Client: The target is the bacterial molybdopterin synthase sulfur carrier subunit.

Target sequence: MADTATVRIPTPLRTLTGGQDEVKAAGGTVGELIENLEKSYPGIRDRLLDEKGVRRFVNIFVGDEDIRFLDGLKTPVKGGDQVAIVPAIAGG

Starting binder sequence: SGPYDEFLRNLRHLYERLDDEDDRRAVRDAIDRLERSGLRTAEGIWKEFMDDMPDLERLMDIVDNQ

Predicted complex (target, then binder):
Amino acid sequence: MADTATVRIPTPLRTLTGGQDEVKAAGGTVGELIENLEKSYPGIRDRLLDEKGVRRFVNIFVGDEDIRFLDGLKTPVKGGDQVAIVPAIAGG
Amino acid sequence: SGPYDEFLRNLRHLYERLDDEDDRRAVRDAIDRLERSGLRTAEGIWKEFMDDMPDLERLMDIVDNQ
């Protein structure tokens, strides 16, 4: 059983993933998944998170749902889930 | 609403609400840069302003806490 999610990488971040538009990452929550992404792709965490959590100019989806409307970084992620990192310009 | 209009609106909101002259000038410069850029997509704008995002976030926090 694969215990990894598929993470869609936006174009501006693909220099960090060696050009990959999707990568696999383990983690039971979005926060854990991002820390595991950092181990494989140094620098990616700082593009997604600051000291307060997910950066204003980044949206993260599990399936079709923005994690801001779920549990944020504590949102559960299961093997086989799709996680999307999407640049946001509005910021809120 | 497109991403250009949204980002420009956010920058103008910052400019109108900030008190610090250096911060206001930084936002004015960002507005000018955006308007001259020809960029219209979220990914294009995000890529162009990626290095500015931490300071813009700080400024938004300042305005949100006024």

Consultant: All structures and binding effects here are computed, not measured.

Client: Binder Phe7, in helix 1, rests against target Ile89. Does Phe7→Lys damage binding?

Consultant: It does; predicted binding suffers. No reliable bound arrangement emerges, perhaps because this sequence depends on the ring for nonpolar contact. The starting design remains the parent sequence, on which variants are built and against which they are judged.

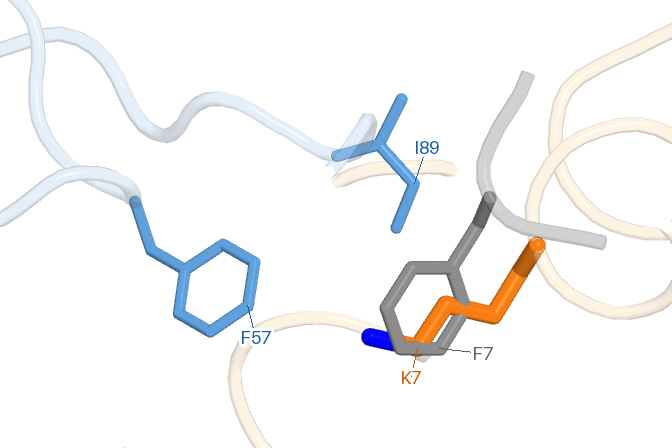
Phe7→Lys near target Phe57 and Ile89, with the old side chain gray, the new one orange and target residues blue. The close-ups each come from a single predicted structure, whose polar contacts are dashed; the text goes by what most predictions agree on, which may be fewer bonds.

Client: Binder Glu6 touches target Ala90. Does Glu6→Leu favour or disfavour binding?

Consultant: It does neither appreciably, by prediction. Leucine also touches Ala90, which suggests that either side chain can cover that small methyl group. Glu6 stays.

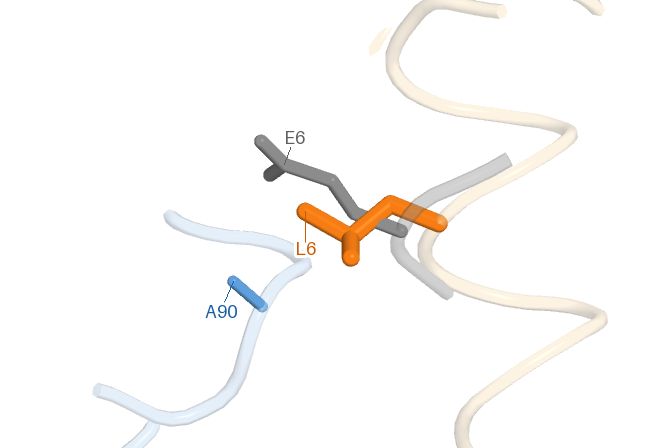
Glu6→Leu beside target Ala90.

Client: Binder Met50, in helix 3, lies against target Arg47. Can I order Met50→Ile without worrying about losing binding?

Consultant: Yes, binding is expected to hold roughly steady. Isoleucine still meets Arg47, probably offering similar nonpolar surface to the arginine's carbon chain. With no clear gain, the parent sequence keeps methionine.

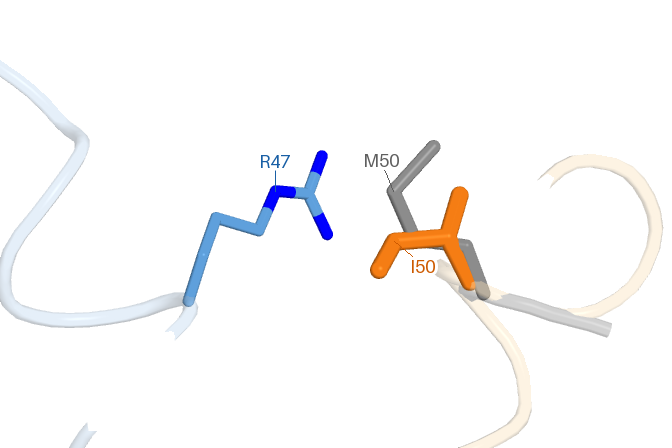
Met50→Ile beside target Arg47.

Client: Binder Glu43 hydrogen-bonds to target Thr11 and contacts Pro87, while binder Asp51 grazes target Arg47. Does Glu43→Val/Asp51→Gln make this a better binder?

Consultant: No, a worse one in the predictions, with no dependable placement on the target. Removing two acidic groups may cost useful polar interactions, but their effects can't be separated here. Neither mutation is kept.

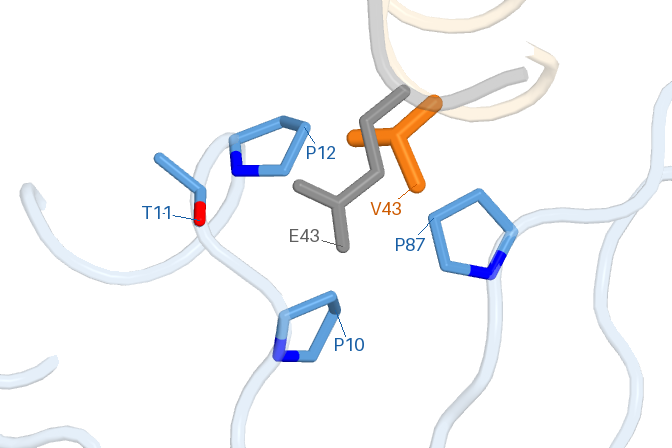
Glu43→Val, overlaid on the parent's pose, with target Thr11, Pro12 and Pro87.

Client: Binder Ile45 contacts target Ile89, and binder Asp64 forms a salt bridge with target Arg56. Will the target be bound less tightly after Ile45→Asn/Asp64→Gln?

Consultant: Yes, less tightly, as modelled, and the binder's position becomes uncertain. Asparagine makes a nonpolar contact polar, and glutamine lacks the charge for a salt bridge. Either could be responsible, and both are dropped.

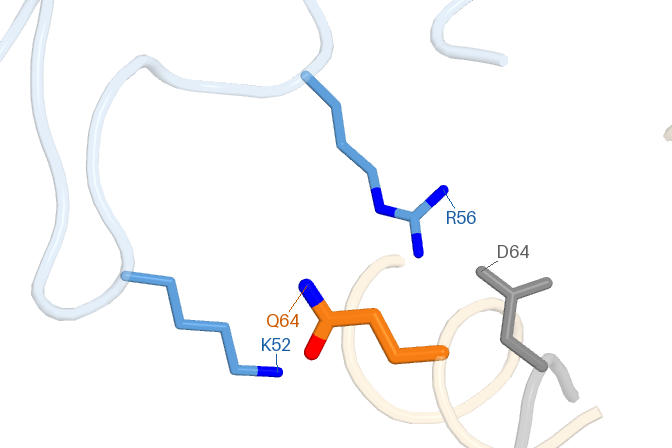
Asp64→Gln, overlaid on the parent's pose, with target Lys52 and Arg56.

Client: Binder Pro3 touches target Ile89. Binder Trp46 sits among target Pro12, Leu13, Pro87 and Ile89 and hydrogen-bonds to the Phe57 backbone. What consequence does Pro3→Phe/Trp46→His have for binding?

Consultant: Predicted binding becomes weaker, and no well-defined complex results. Histidine is probably too small to span the nonpolar surface that tryptophan covers, though the new phenylalanine may also contribute. The parent sequence stands.

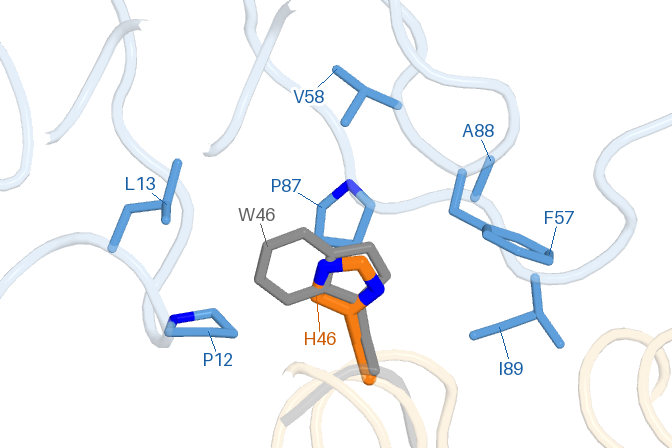
Trp46→His, overlaid on the parent's pose, with target Pro12, Leu13, Phe57, Pro87 and Ile89.

Client: Back at binder Glu43, next to target Thr11 and Pro87, assess whether Glu43→Tyr damages binding.

Consultant: It does; computed binding suffers. The variant can't be placed reliably, so its contacts are unknown. A bulky, uncharged ring may be a poor substitute for an acid here, even with a hydroxyl. Tyrosine is not adopted.

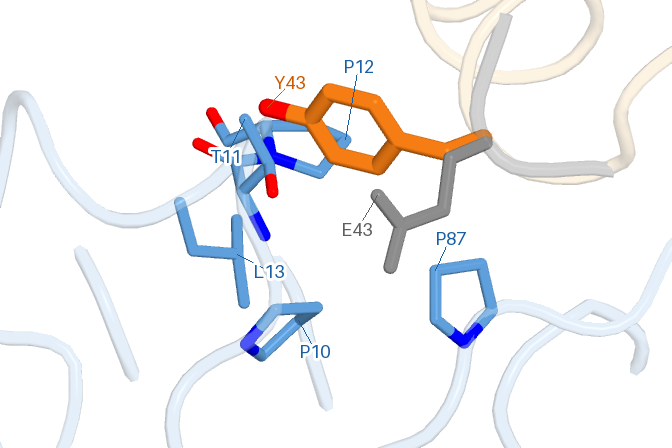
Glu43→Tyr, overlaid on the parent's pose, with target Thr11, Pro12, Leu13 and Pro87.

Client: Binder Pro54, in helix 3, only brushes target Arg55. Comment on whether Pro54→Arg favours or disfavours binding.

Consultant: It does neither; predicted binding is about the same. The new arginine puts positive charge close to Arg55. That repulsion might offset any benefit of removing proline from a helix. The mutation is set aside.

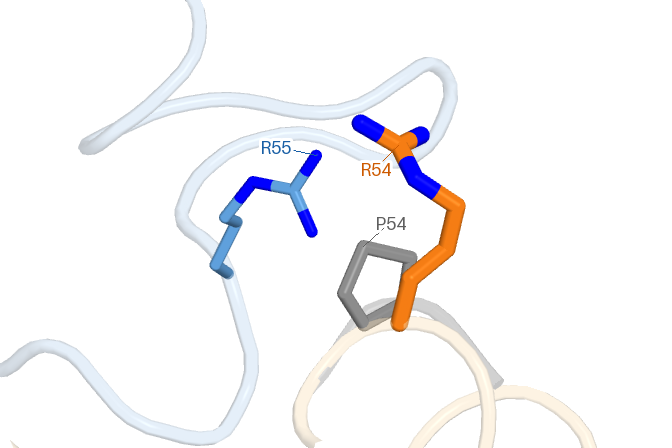
Pro54→Arg beside target Arg55.

Client: Can I order Glu43→Phe, replacing the binder's acid beside target Thr11 and Pro87, without losing binding?

Consultant: No, binding is predicted to drop, and no trustworthy arrangement appears. Together with tyrosine, this suggests that the site disfavours aromatic bulk, loss of the negative charge, or both. The parent sequence is unchanged.

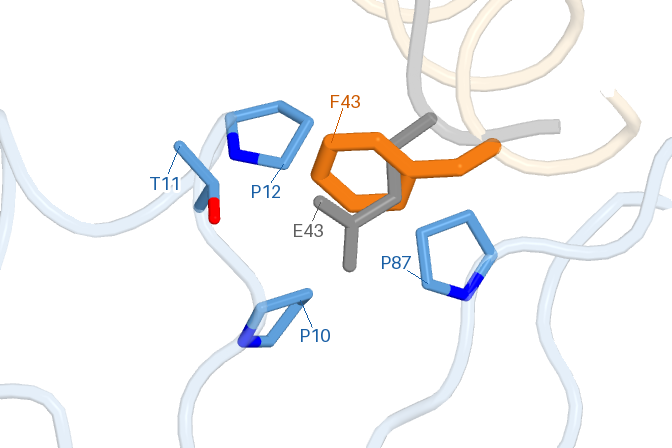
Glu43→Phe, overlaid on the parent's pose, with target Thr11, Pro12 and Pro87.

Client: Binder Met53, in helix 3, leans on target Phe57. Does Met53→Pro make this a better binder?

Consultant: No, a worse one by prediction, without a settled position on the target. Proline lacks methionine's reach and can't donate a backbone hydrogen bond, so it may both lose the ring contact and distort the helix. Met53 stays.

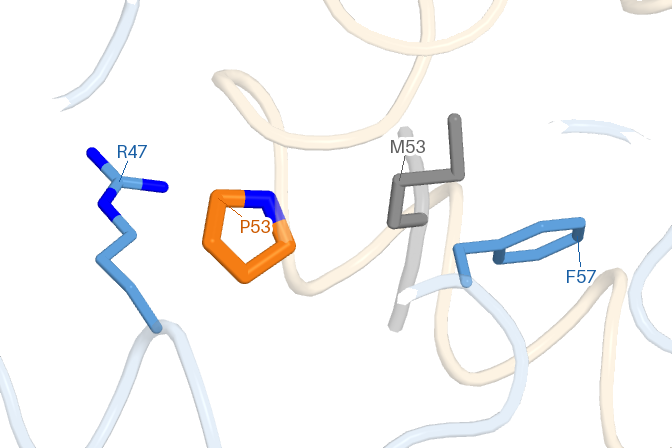
Met53→Pro, overlaid on the parent's pose, with target Arg47 and Phe57.

Client: Binder Asn10, in helix 1, makes only glancing contact with target Ile89, Ala90 and Gly91. Will the target be bound less tightly after Asn10→Met?

Consultant: No, far more tightly, according to the predictions. Methionine reaches target Phe57, and a flexible nonpolar chain probably suits that ring much better than a short amide. Elsewhere, binder Met50 gains a backbone hydrogen bond to target Arg47, while binder Glu43 loses its contact with target Pro87. This variant becomes the parent sequence.

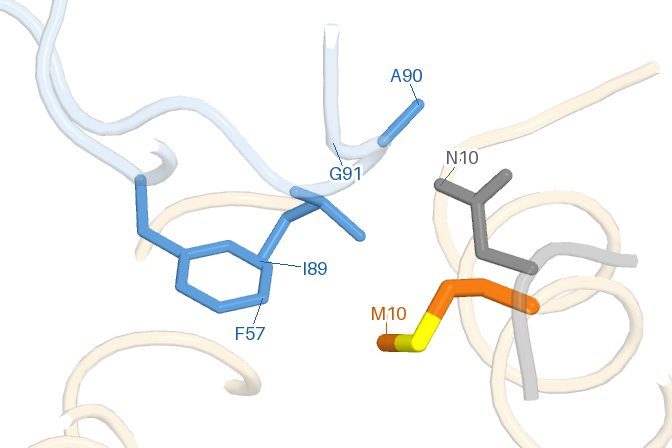
Asn10→Met with target Phe57, Ile89, Ala90 and Gly91.

Client: Binder Phe7 rests on target Ile89, and binder Pro54 hardly reaches target Arg55. What consequence does Phe7→Lys/Pro54→Asp have for binding?

Consultant: Predicted binding becomes stronger. Lys7 keeps the Ile89 contact and hydrogen-bonds to its backbone, while Asp54 forms a salt bridge with Arg55. Binder Glu6 and Met10 pick up contacts with target Ala90, as does binder Met53 with target Arg47.

Phe7→Lys alone is unfavourable in the starting design, so context seems to matter. Met10 may now supply the nonpolar anchoring, or the new charge pair may outweigh a cost from lysine. Neither mutation can be credited alone, and both enter the parent sequence.

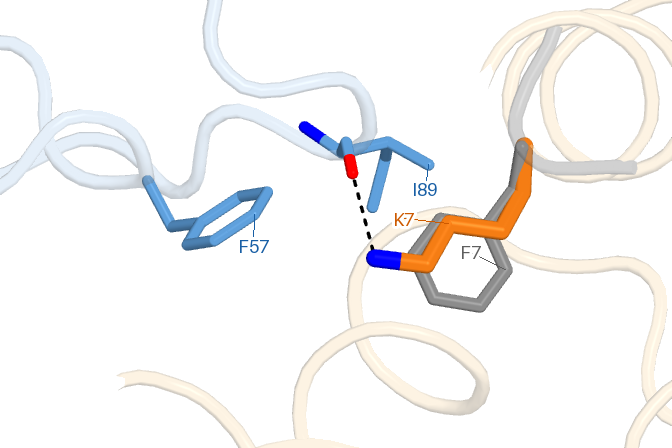
Phe7→Lys with target Phe57 and Ile89.

Client: Binder Met53 now contacts target Arg47, Arg55 and Phe57. Assess whether Met53→Pro damages binding in this background.

Consultant: It does; modelled binding suffers badly, and again there is no reliable complex. The added interactions apparently can't make up for a shorter side chain or a disturbed helix. Methionine is retained.

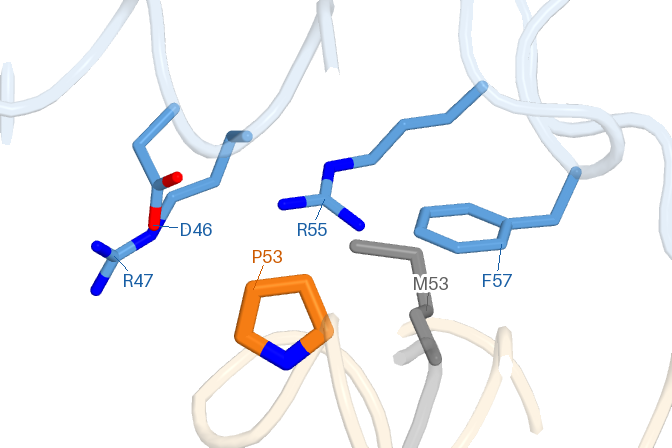
Met53→Pro with target Arg47, Arg55 and Phe57.

Client: Binder Leu56 also sits against target Phe57. Does Leu56→Met favour or disfavour binding?

Consultant: It strongly disfavours predicted binding. Methionine only skims Phe57. The binder also loses Lys7's hydrogen bond to target Ile89 and the contacts of Glu6 with target Ala90 and Glu43 with target Pro12. New contacts from binder Glu43, Trp46 and Phe49 to target Thr11, Ala88 and Phe57, respectively, don't compensate. Leucine's branched tip likely fits the ring better, and it stays.

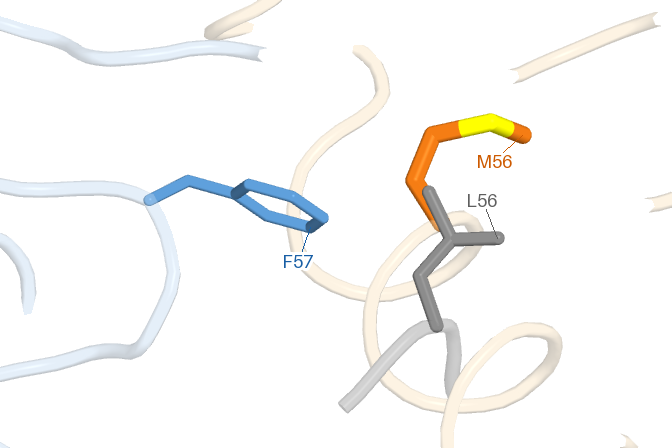
Leu56→Met beside target Phe57.

Client: Binder Met60 lies against target Arg56, Phe57 and Gly91. Can I order Met60→Gly without worrying about binding?

Consultant: No, binding is expected to fall sharply. Glycine retains just a faint contact with Arg56, and binder Glu6 and Met53 lose their contacts with target Ala90 and Arg47, respectively. Removing the side chain probably leaves a gap and may loosen helix 3. Met60 is kept.

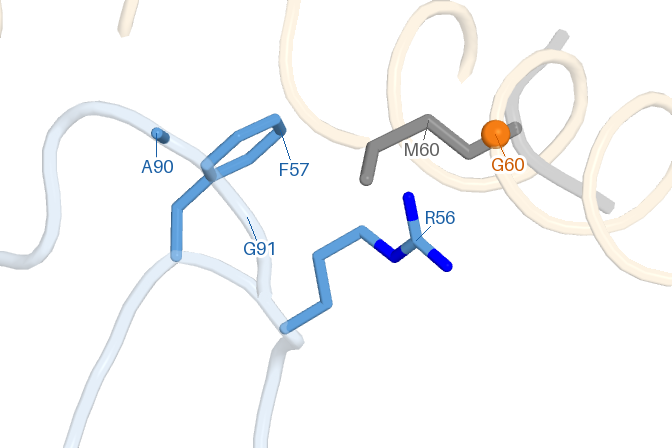
Met60→Gly with target Arg56, Phe57, Ala90 and Gly91.

Client: Binder Glu43 currently hydrogen-bonds to target Thr11 and touches Pro12. Does Glu43→Asp make this a better binder?

Consultant: Yes, it is predicted to. Aspartate still touches Pro12 but lacks the Thr11 hydrogen bond, and binder Lys47 loses its own Pro12 contact. The contacts therefore don't explain the gain, though a shorter acid may be easier to accommodate. Asp43 joins the parent sequence.

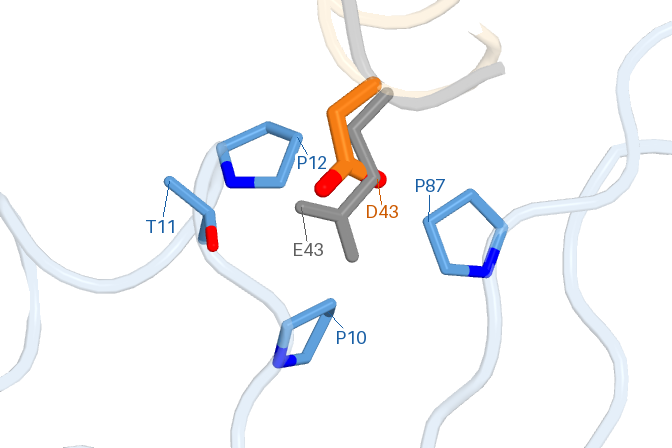
Glu43→Asp with target Thr11, Pro12 and Pro87.

Client: Binder Met50 lies along target Arg47 and makes a backbone hydrogen bond to it, while binder Asp54 pairs with target Arg55. Will the target be bound less tightly after Met50→Ser/Asp54→Glu?

Consultant: Yes, much less tightly, as computed. Glu54 preserves the salt bridge, but Ser50 scarcely meets Arg47. That arginine also loses its salt bridge with binder Asp51 and its contact with binder Met53, and binder Glu57 no longer hydrogen-bonds to the target's Arg56 backbone. Serine may be too small to hold Arg47 in place, although neither mutation is tested alone. Both are discarded.

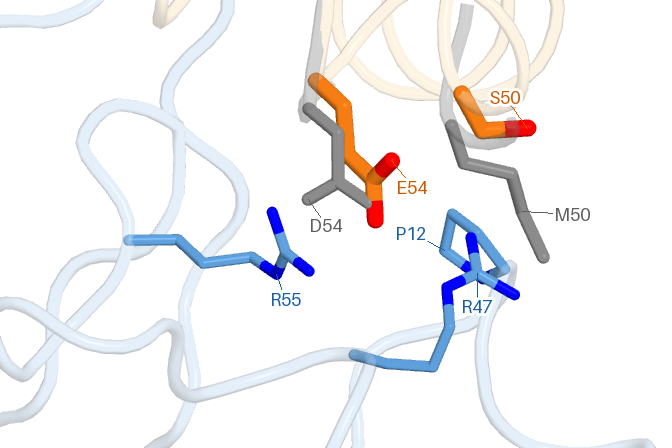
Met50→Ser/Asp54→Glu with target Pro12, Arg47 and Arg55.

Client: Binder Met10 contacts target Phe57 and Ala90. What consequence does Met10→Tyr have for binding?

Consultant: Predicted binding becomes much weaker. Tyrosine lies against target Ala90 and Gly91 and misses Phe57, while binder Trp46 trades packing against target Ile89 for Phe57. The rigid ring seems unable to follow methionine's path, so the parent sequence stands.

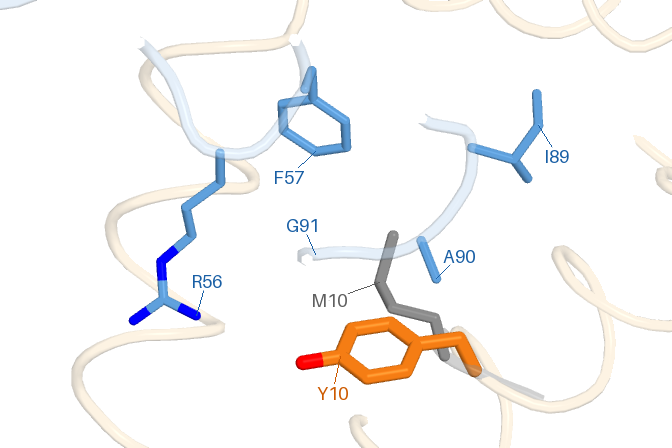
Met10→Tyr with target Phe57, Ile89, Ala90 and Gly91.

Client: At that same binder methionine, touching target Phe57 and Ala90, assess whether Met10→Ile damages binding.

Consultant: It does; predicted binding suffers greatly, with no dependable bound position. Nonpolar character alone seems insufficient, as isoleucine is shorter, branches near the backbone and may not reach Phe57. Met10 stays.

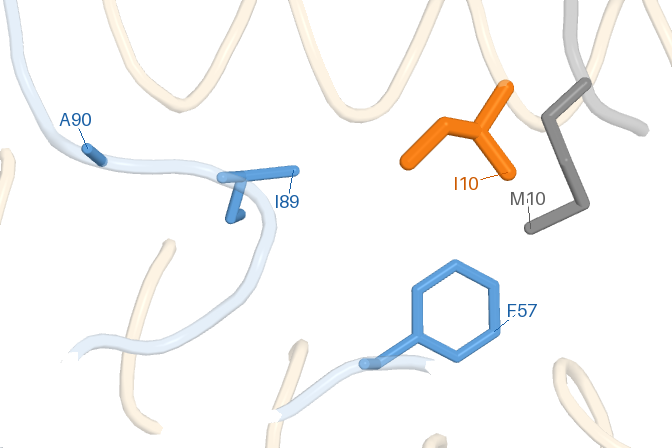
Met10→Ile with target Phe57, Ile89 and Ala90.

Client: Which design is best overall?

Consultant: The one carrying Phe7→Lys/Asn10→Met/Glu43→Asp/Pro54→Asp. It is predicted to bind far better than the starting design, and its interface is modelled with confidence.

Its sequence is: SGPYDEKLRMLRHLYERLDDEDDRRAVRDAIDRLERSGLRTADGIWKEFMDDMDDLERLMDIVDNQ

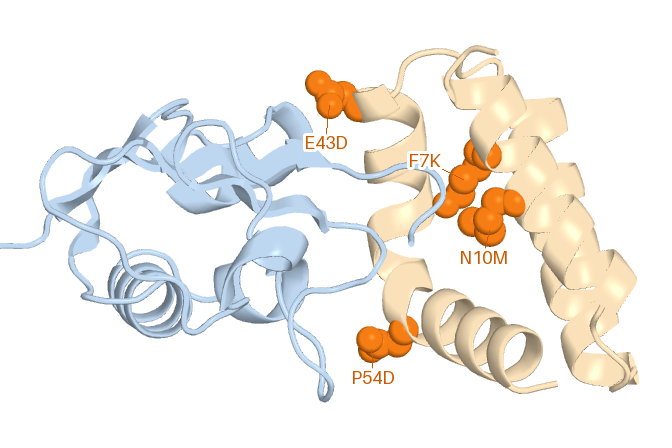
The whole final complex, with the target pale blue, the binder pale orange and side chains that differ from the start as orange spheres.

Client: What does this target want from a binder?

Consultant: The predictions favour closely fitting nonpolar side chains around target Phe57, supplied by binder Met10, Met53, Leu56 and Met60. Shape appears to matter, since even isoleucine at 10 or methionine at 56 is very costly. Binder Trp46 covers the target's Pro12, Leu13, Pro87 and Ile89, although no variant isolates its contribution. Binder Lys7 engages target Ile89, but is favoured only in the variant that also has Met10 and Asp54.

They also favour acids facing the target's basic residues: binder Asp51 pairs with target Arg47, Asp54 and Glu57 with target Arg55, Asp61 with target Lys52 and Arg56, and Asp64 with target Arg56. Binder position 50 seems to need a sizeable nonpolar side chain against target Arg47, with isoleucine about matching methionine in the starting design. Position 43 does best with the short acid, aspartate.

On the binder, the predictions argue against aromatic rings at 43, tyrosine at 10, proline at 53, glycine at 60 and, less certainly, serine at 50.